# Nanobody substitutions against a Planctomycetota 4Fe-4S binding protein

The target is a 4Fe-4S binding protein from Planctomycetota.

Target sequence: MANLTTYLTRDAVKALGKPAIVVKGCDARALVVLEQECQIDRSAMHVIGMACAGVGSPRAPKCASCDVHVPAAADEVIGEAPAQTGPADPPYAELEEFLQKSPAERFAYWREEAARCIRCYACREVCPTCYCPRCIVDKNRPACLDTSATVKANFAWHVTRAFHQAGRCTGCGECTRVCPVGINMRLLNQSLARAADEHFGYRAGTNRETPPIIGAYGLEDKESFIR

Starting nanobody: QVQLQESGGGLVQAGGSLRLSCAASGRTSNIYLMGWFRQAPGKEREFVAAVNLDDGITYNADSVKGRFTISRDNAKNTVSLQMNSLKPEDTAVYYCAAFAKDGHHGRVIHYWGQGTQVTVSS

Folding the sequences together gives this model.
């Protein structure tokens, strides 16, 4: 089951009128992020939440750590809440296992994965928070990132994208699912999500009342000097 | 728009060869990557091979390395897939794909052909 929230920021979709969207609980986290980043008007859409016990066959790794089986902030919810409402595994369990490798082993792993990348950008296109009108890879004056699918260029691309997702990634795993060569990009993006959680107590899209990390100072202090 | 036309599919005995071709037409100047995907009955679509049209670097899935070779004809916006030493496991619908940059919004648009059937009999 795809995360449909990626389409809400597309001009062609916005031109079609007022949307109705079906979301499972993890997708609803992306709605919160997009609203907090001022990319959608939540009042101008109808949200149908779907209770979810897990997706995929075999079940997607994200579902073992899921704590949002019933979507919050939906206009209506369909389906039965699962009997177990808490996660089976701790947050970031897959990442914690990966982090047991040495730094050299982790670098070698990512270098080998970068070598497999064909630079199709499916991972970017499926990501709800990759909504920039012009991505940094599409800027040619100056050219900031090499668009060749070499190991070094692919490595720089994926690391740059992961940093752009820091504090915004909900761990939906769509980037991993759509990768034609099977790169586990969720694992990379979640390293920065874990850092945000540990250092700032912030998990993207879990609370509409908590300001996003990027906006916290600017909303309270710095916007007064911009006027 | 971009339109993709596959050709060259068919029935072949195990150990045999086929050559698939895909021609791109329409607004092809923004295409930077072309390739082949396949989908067997009851399975998900999987990557087979691709070529970057700017630098000519090719990519192959592990399952077809050494047996399939992708090549391009830059003058005709055509890619071909030479499939040798075919196995029954290669039986699938083969789809041509093209990846194009949308200059106005920085999106990558994915174009797909209608598919061509390859059947490898024992």
């Amino acid at each position: 089951m795809a995360n449909l929230t990626t389409y809400l920021t597309r001009d062609a979709v916005k031109a079609l009128g007022k949307p109705a969207i079906v979301v499972k609980g993890c997708d609803a986290r992306a709605l919160v992020v997009l609203e907090q980043e001022c990319q959608i008007d939540r009042s101008a859409m109808h949200v149908i939440g779907m209770a979810c016990a897990g997706v995929g066959s075999p079940r997607a790794p994200k579902c073992a750590s899921c704590d949002v089986h019933v979507p919050a902030a939906a206009d209506e919810v369909i389906g039965e809440a699962p009997a177990q409402t808490g996660p089976a595994d701790p947050p970031y369990a897959e990442l914690e296992e990966f982090l047991q490798k040495s730094p050299a082993e982790r670098f070698a792993y990512w270098r080998e994965e970068a070598a497999r990348c064909i630079r199709c950008y499916a991972c970017r296109e499926v990501c709800p928070t990759c909504y920039c009108p012009r991505c940094i890879v599409d800027k040619n004056r100056p050219a900031c990132l090499d668009t060749s699918a070499t190991v070094k260029a692919n490595f720089a691309w994926h690391v740059t994208r992961a940093f752009h997702q820091a504090g915004r990634c909900t761990g939906c795993g769509e980037c991993t699912r759509v990768c034609p060569v099977g790169i586990n990009m969720r694992l990379l993006n979640q390293s920065l999500a874990r850092a945000a959680d540990e250092h700032f107590g912030y998990r993207a899209g879990t609370n509409r009342e908590t300001p996003p990390i990027i906006g916290a100072y600017g909303l309270e202090d710095k916007e007064s000097f911009i006027r | 728009q971009v339109q993709l036309q596959e050709s060259g599919g068919g029935l072949v005995q195990a150990g045999g060869s086929l050559r698939l071709s895909c021609a791109a037409s329409g607004r092809t100047s923004n295409i930077y990557l072309m390739g082949w995907f396949r989908q067997a009955p009851g399975k998900e679509r999987e990557f087979v091979a691709a070529v970057n049209l700017d630098d000519g670097i090719t990519y192959n899935a592990d399952s077809v390395k050494g047996r399939f070779t992708i090549s391009r004809d830059n003058a005709k916006n055509t890619v071909s897939l030479q499939m040798n030493s075919l196995k029954p496991e290669d039986t699938a619908v083969y789809y041509c794909a093209a990846f194009a940059k949308d200059g106005h919004h920085g999106r990558v648009i994915h174009y797909w052909g209608q598919g061509t059937q390859v059947t490898v009999s024992s």

All structures and effects on binding described here are computed by a model, not measured.

## 1. Y59F

The substitution Y59F, in the binder's CDR2, comes out ahead of the starting design in the prediction. Both rings lie against target loop residues I118 and A149, whose nonpolar side chains suit phenylalanine. Elsewhere, binder R107 loses a hydrogen bond to the backbone of target C130. The tyrosine hydroxyl has no hydrogen-bond partner on the target and may be dispensable, but the contacts do not really explain the gain. Y59F is carried forward.

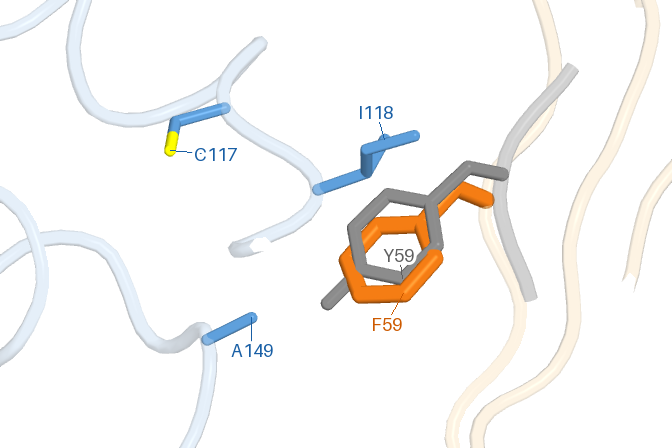
Y59F beside target C117, I118 and A149, with the old side chain in gray, the new one in orange and the target's residues in blue. Dashes in these pictures mark polar contacts in a single prediction; some don't hold up in repeat predictions, and the text doesn't count them.

## 2. L33F/H105L/G106Y/V108A

With L33F/H105L/G106Y/V108A, in CDR1 and CDR3, the prediction puts the binder far behind the best design so far. Before the change, binder L33 rests on target I118 and C120, H105 touches target P133 and hydrogen-bonds to its backbone, and V108 lies against target Y121. The backbone of binder G106 bonds to target R124.

The mutant cannot be placed reliably, so its contacts are unknown. Larger side chains at 33 and 106 may crowd the interface, though no single substitution can be blamed. None is kept.

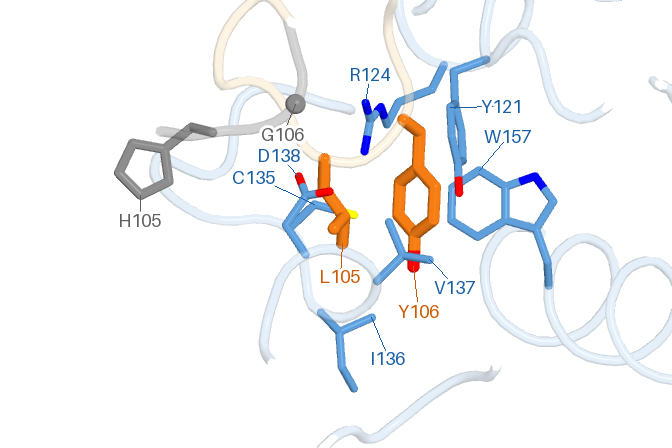
G106Y and H105L laid onto the earlier design's pose, near target Y121, R124, V137, D138 and W157.

## 3. Y32S/F59L

Y32S/F59L, in CDR1 and CDR2, falls far behind in the prediction and is dropped. In the best design so far, binder Y32 leans on target Y121 and hydrogen-bonds to the R119 backbone, while binder F59 covers target I118 and A149. The model finds no trustworthy arrangement for the mutant. Trading both aromatic rings for smaller side chains plausibly removes too much contact surface.

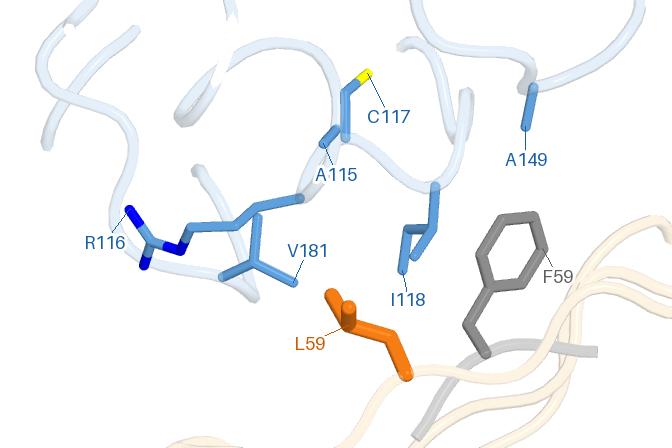
F59L with target A115, R116, C117, I118, A149 and V181.

## 4. L33D/D55G/F59P/G106Y

The mutant L33D/D55G/F59P/G106Y alters all three CDRs and comes out far behind in the prediction. Its position on the target is uncertain, leaving only the old contacts as a guide. Aspartate puts a charge where binder L33 meets nonpolar target I118 and C120, and proline removes the aromatic ring next to target I118 and A149. Binder D55 only grazes target S148, while G106 bonds through its backbone to target R124. Poorer coverage of target I118 is one possible cause, and the mutant is set aside.

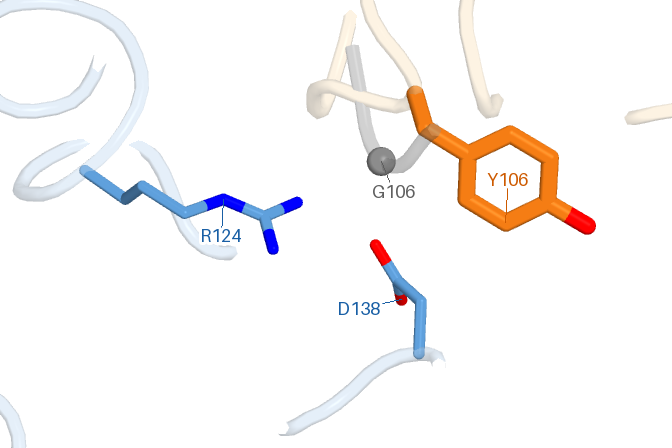
G106Y superimposed on the earlier design's pose, with target R124 and D138.

## 5. F59Y/K101S/V108P/H110F

F59Y/K101S/V108P/H110F restores the CDR2 tyrosine along with three CDR3 changes, and it trails far behind in the prediction. No dependable complex emerges. Serine cannot keep the salt bridge from binder K101 to target D138, and phenylalanine replaces the histidine resting on target A122. Binder V108 touches target Y121 and bonds through its backbone to target E125, an arrangement that proline, rigid and lacking an amide hydrogen, may disrupt. The best design so far is unchanged.

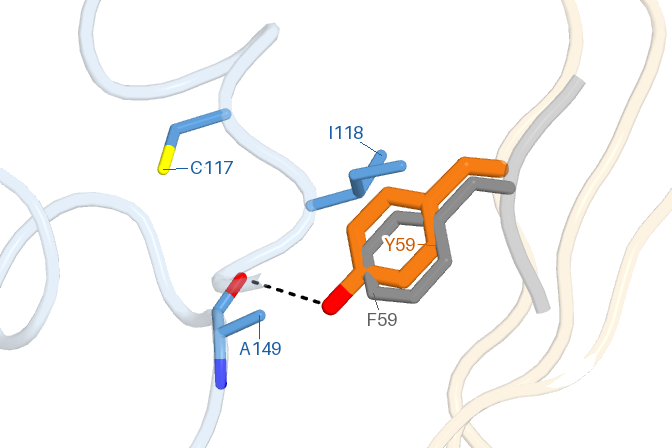
F59Y next to target C117, I118 and A149.

## 6. Y32F/F59M/F99L/V108T

The prediction places Y32F/F59M/F99L/V108T, spread over the three CDRs, far behind the best design so far. Binder F32 still meets target Y121, but the tyrosine's hydrogen bond to the target R119 backbone is gone. Binder M59 touches target R116 and I118 and leaves A149, while L99 stays on target C120. Binder T108 keeps the backbone bond to target E125, with its side chain shifting from target Y121 to E125. Binder H110 also loses target A122.

Several modest losses probably add up here, and the substitutions are discarded.

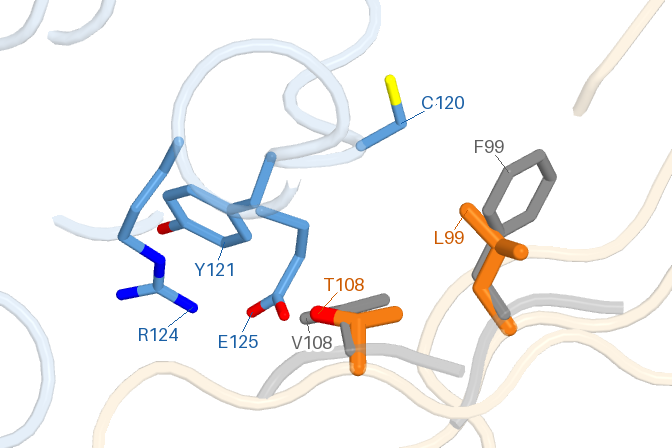
V108T and F99L with target C120, Y121, R124 and E125.

## 7. F59Y/K101D/I109S/H110M

F59Y/K101D/I109S/H110M, in CDR2 and CDR3, ends up far behind in the prediction and is not retained. Reversing the charge at binder position 101 removes the salt bridge to target D138, and M110 only brushes target A122, where histidine sat more closely. Binder position 109 has no lasting contact before or after, and Y59 keeps the neighbors of F59. Binder Y32 gains contact with target C120 but loses its bond to the R119 backbone. The lost salt bridge may contribute, as may the return to the less favored tyrosine.

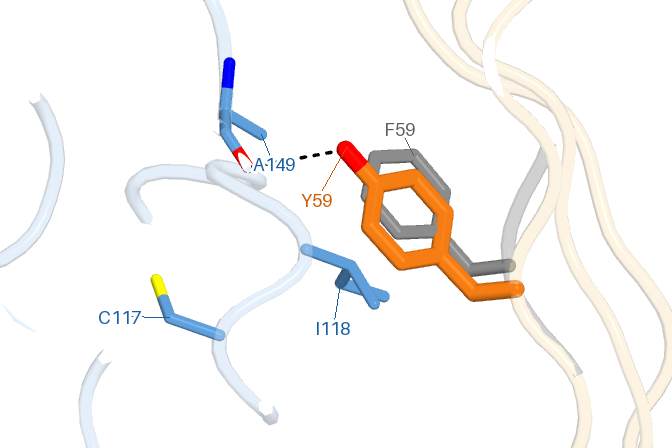
F59Y alongside target C117, I118 and A149.

## 8. F59Y/H104Y/V108P/I109Y

Combining CDR2 and CDR3 changes as F59Y/H104Y/V108P/I109Y leaves the binder far behind in the prediction. The model cannot settle how this mutant sits on the target. Binder H104 and I109 make no consistent contact beforehand, so tyrosines there might act through loop shape or crowding. As in mutant 5, proline replaces the valine beside target Y121 and E125. That makes V108P a suspect, although both mutants also carry F59Y and other changes. Nothing is carried forward.

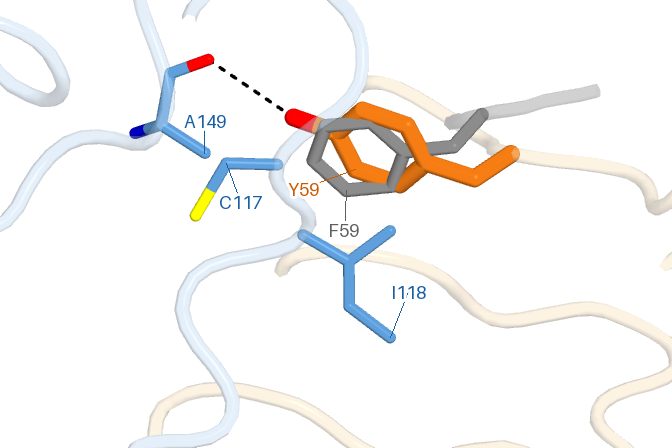
F59Y and target residues C117, I118 and A149.

## 9. R107K

On its own, the CDR3 substitution R107K comes out behind in the prediction. Arginine forms a salt bridge with target helix residue E125 and lies against both E125 and target R10, despite sharing the latter's charge. Lysine still touches E125 but loses the salt bridge and the R10 contact. Positive charge alone is apparently not enough, and a flat group that can hydrogen-bond to E125 may fit better. The binder keeps R107.

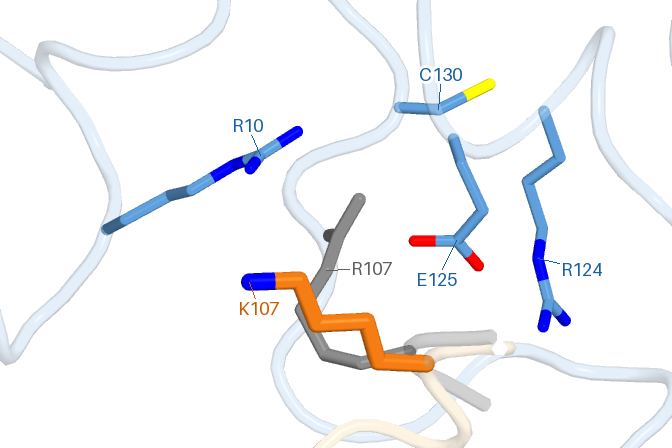
R107K with target R10, R124, E125 and C130.

## 10. F59I/F99H/R107V/V108M

F59I/F99H/R107V/V108M, in CDR2 and CDR3, lands far behind in the prediction and is dropped. There is no reliable structure from which to read new contacts. Valine at binder position 107 cannot form the salt bridge with target E125, a loss that also accompanies the setback in mutant 9. The other substitutions alter the side chains facing target I118 and A149 (position 59), C120 (position 99) and Y121 (position 108), and their effects cannot be separated.

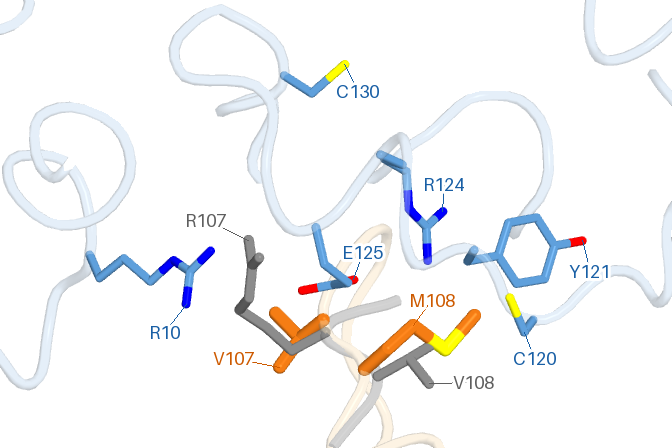
V108M and R107V overlaid on the earlier design's pose, with target R10, C120, Y121, R124, E125 and C130.

## 11. L53W/F59Y

The CDR2 pair L53W/F59Y finishes behind the best design so far in the prediction. Neither leucine nor tryptophan at binder position 53 engages the target steadily. Binder Y59 stays on target I118 and A149, and K101 gains contact with target Y121. These contacts do not account for the decline, though it agrees with the preference for phenylalanine over tyrosine in mutant 1. Neither substitution is kept.

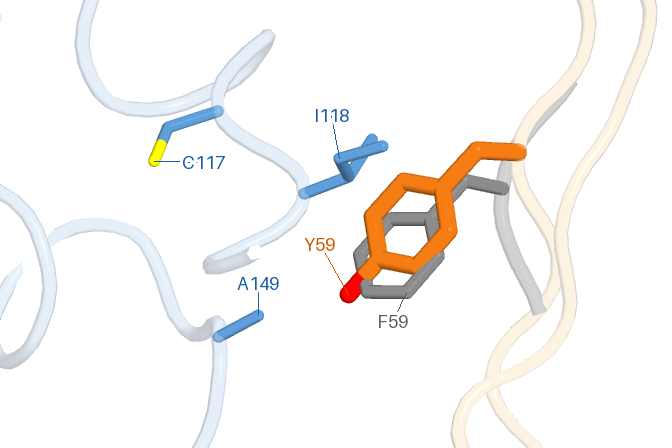
F59Y near target C117, I118 and A149.

## 12. D55E/F59H

The CDR2 pair D55E/F59H comes out ahead of the best design so far in the prediction. Where binder D55 hardly reaches target S148, the longer glutamate rests against it and forms a hydrogen bond. Binder H59 keeps the contacts with target I118 and A149, adds R116 and C117, and hydrogen-bonds to the target backbone at A115, C117 and A149. Binder A50, I57 and K101 also gain contact with target I118, A149 and Y121, respectively.

Histidine seems to suit this site because its compact ring covers nonpolar side chains while its nitrogens pair with exposed backbone. Neither substitution is tested alone, so the gain belongs to the pair, and both are carried forward.

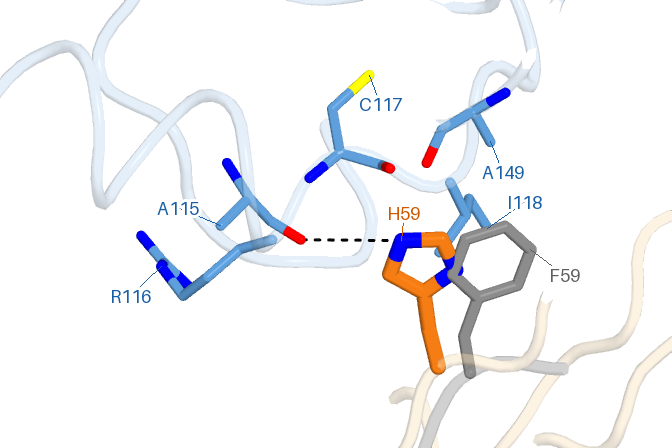
F59H among target A115, R116, C117, I118 and A149.

## 13. F99W/K101E/R107H/V108R

With F99W/K101E/R107H/V108R, all in CDR3, the binder moves ahead of mutant 12 in the prediction. The larger ring of W99 keeps target C120 and extends to I118. Binder E101 gives up the lysine's contact with target Y121 and its salt bridge to D138, now a nearby like charge. Binder R108 takes over that salt bridge and retains the valine's contacts with target Y121 and E125, although it sits close to positive target R124. Binder H107 stays against target R10 and E125, with a hydrogen bond to E125 replacing the salt bridge. It sheds the like-charge pairing with R10 but also the bond to the target C130 backbone.

Elsewhere, binder N52 gains a bond to the target I118 backbone, Y32 gains packing on target C120 while losing its R119 bond, and H110 leaves target A122. Wider nonpolar coverage and the relocated salt bridge may outweigh the losses, though not every substitution need be helpful. All four are carried forward.

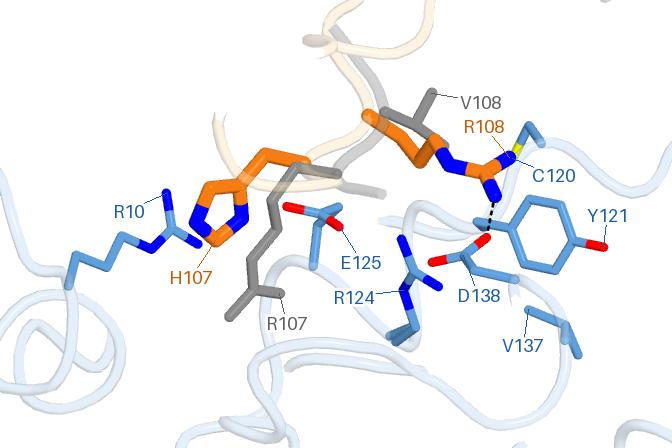
V108R and R107H with target R10, Y121, R124, E125 and D138.

## 14. R108G

R108G, a single change in CDR3, comes out behind mutant 13 in the prediction. Glycine makes only glancing contact with target E125, losing the arginine's packing on target Y121, its backbone hydrogen bond to E125 and its salt bridge with D138. Binder N52 also loses its bond to target I118, and H107 parts from target R10. This suggests that the arginine side chain supports the interface despite nearby target R124, perhaps partly by steadying the loop. R108 stays.

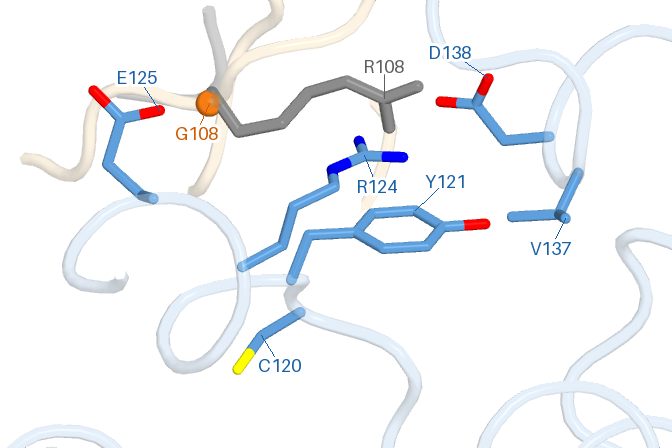
R108G with target C120, Y121, R124, E125, V137 and D138.

## The best design and what the target wants

Mutant 13 is the best overall and comes out far ahead of the starting nanobody in the prediction. It differs from the start by D55E/Y59H/F99W/K101E/R107H/V108R.

Final sequence: QVQLQESGGGLVQAGGSLRLSCAASGRTSNIYLMGWFRQAPGKEREFVAAVNLDEGITHNADSVKGRFTISRDNAKNTVSLQMNSLKPEDTAVYYCAAWAEDGHHGHRIHYWGQGTQVTVSS

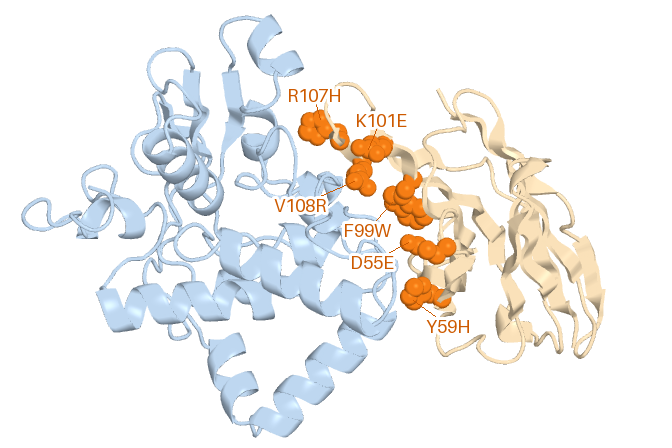
The whole final complex, with the target in pale blue, the binder in pale orange and the side chains that differ from the start as orange spheres.

The predictions favor a binder that covers target I118, C120 and Y121 with nonpolar and aromatic side chains. Binder Y32, L33, A50 and W99 do this, while framework F47 spans target I118 and V181 and F37 meets target P180. Around that patch they favor hydrogen-bonding groups in CDR2: histidine at 59 for the target backbone at A115, C117 and A149, together with glutamate at 55 for target S148 and asparagine at 52 for the I118 backbone.

In CDR3, the favored arrangement has glycine at 106 bonding to target R124, a flat hydrogen-bond donor at 107 facing target E125, and arginine at 108 lying on target Y121. Every leading design offers target D138 a positive partner where that contact is seen, from either position 101 or 108.

Single substitutions argue against tyrosine at 59, lysine at 107 and glycine at 108. The predictions also disfavor mutants with serine at 32, aspartate at 33, tyrosine at 106 or proline at 108, but these warnings are less certain because each comes only in combination with other changes.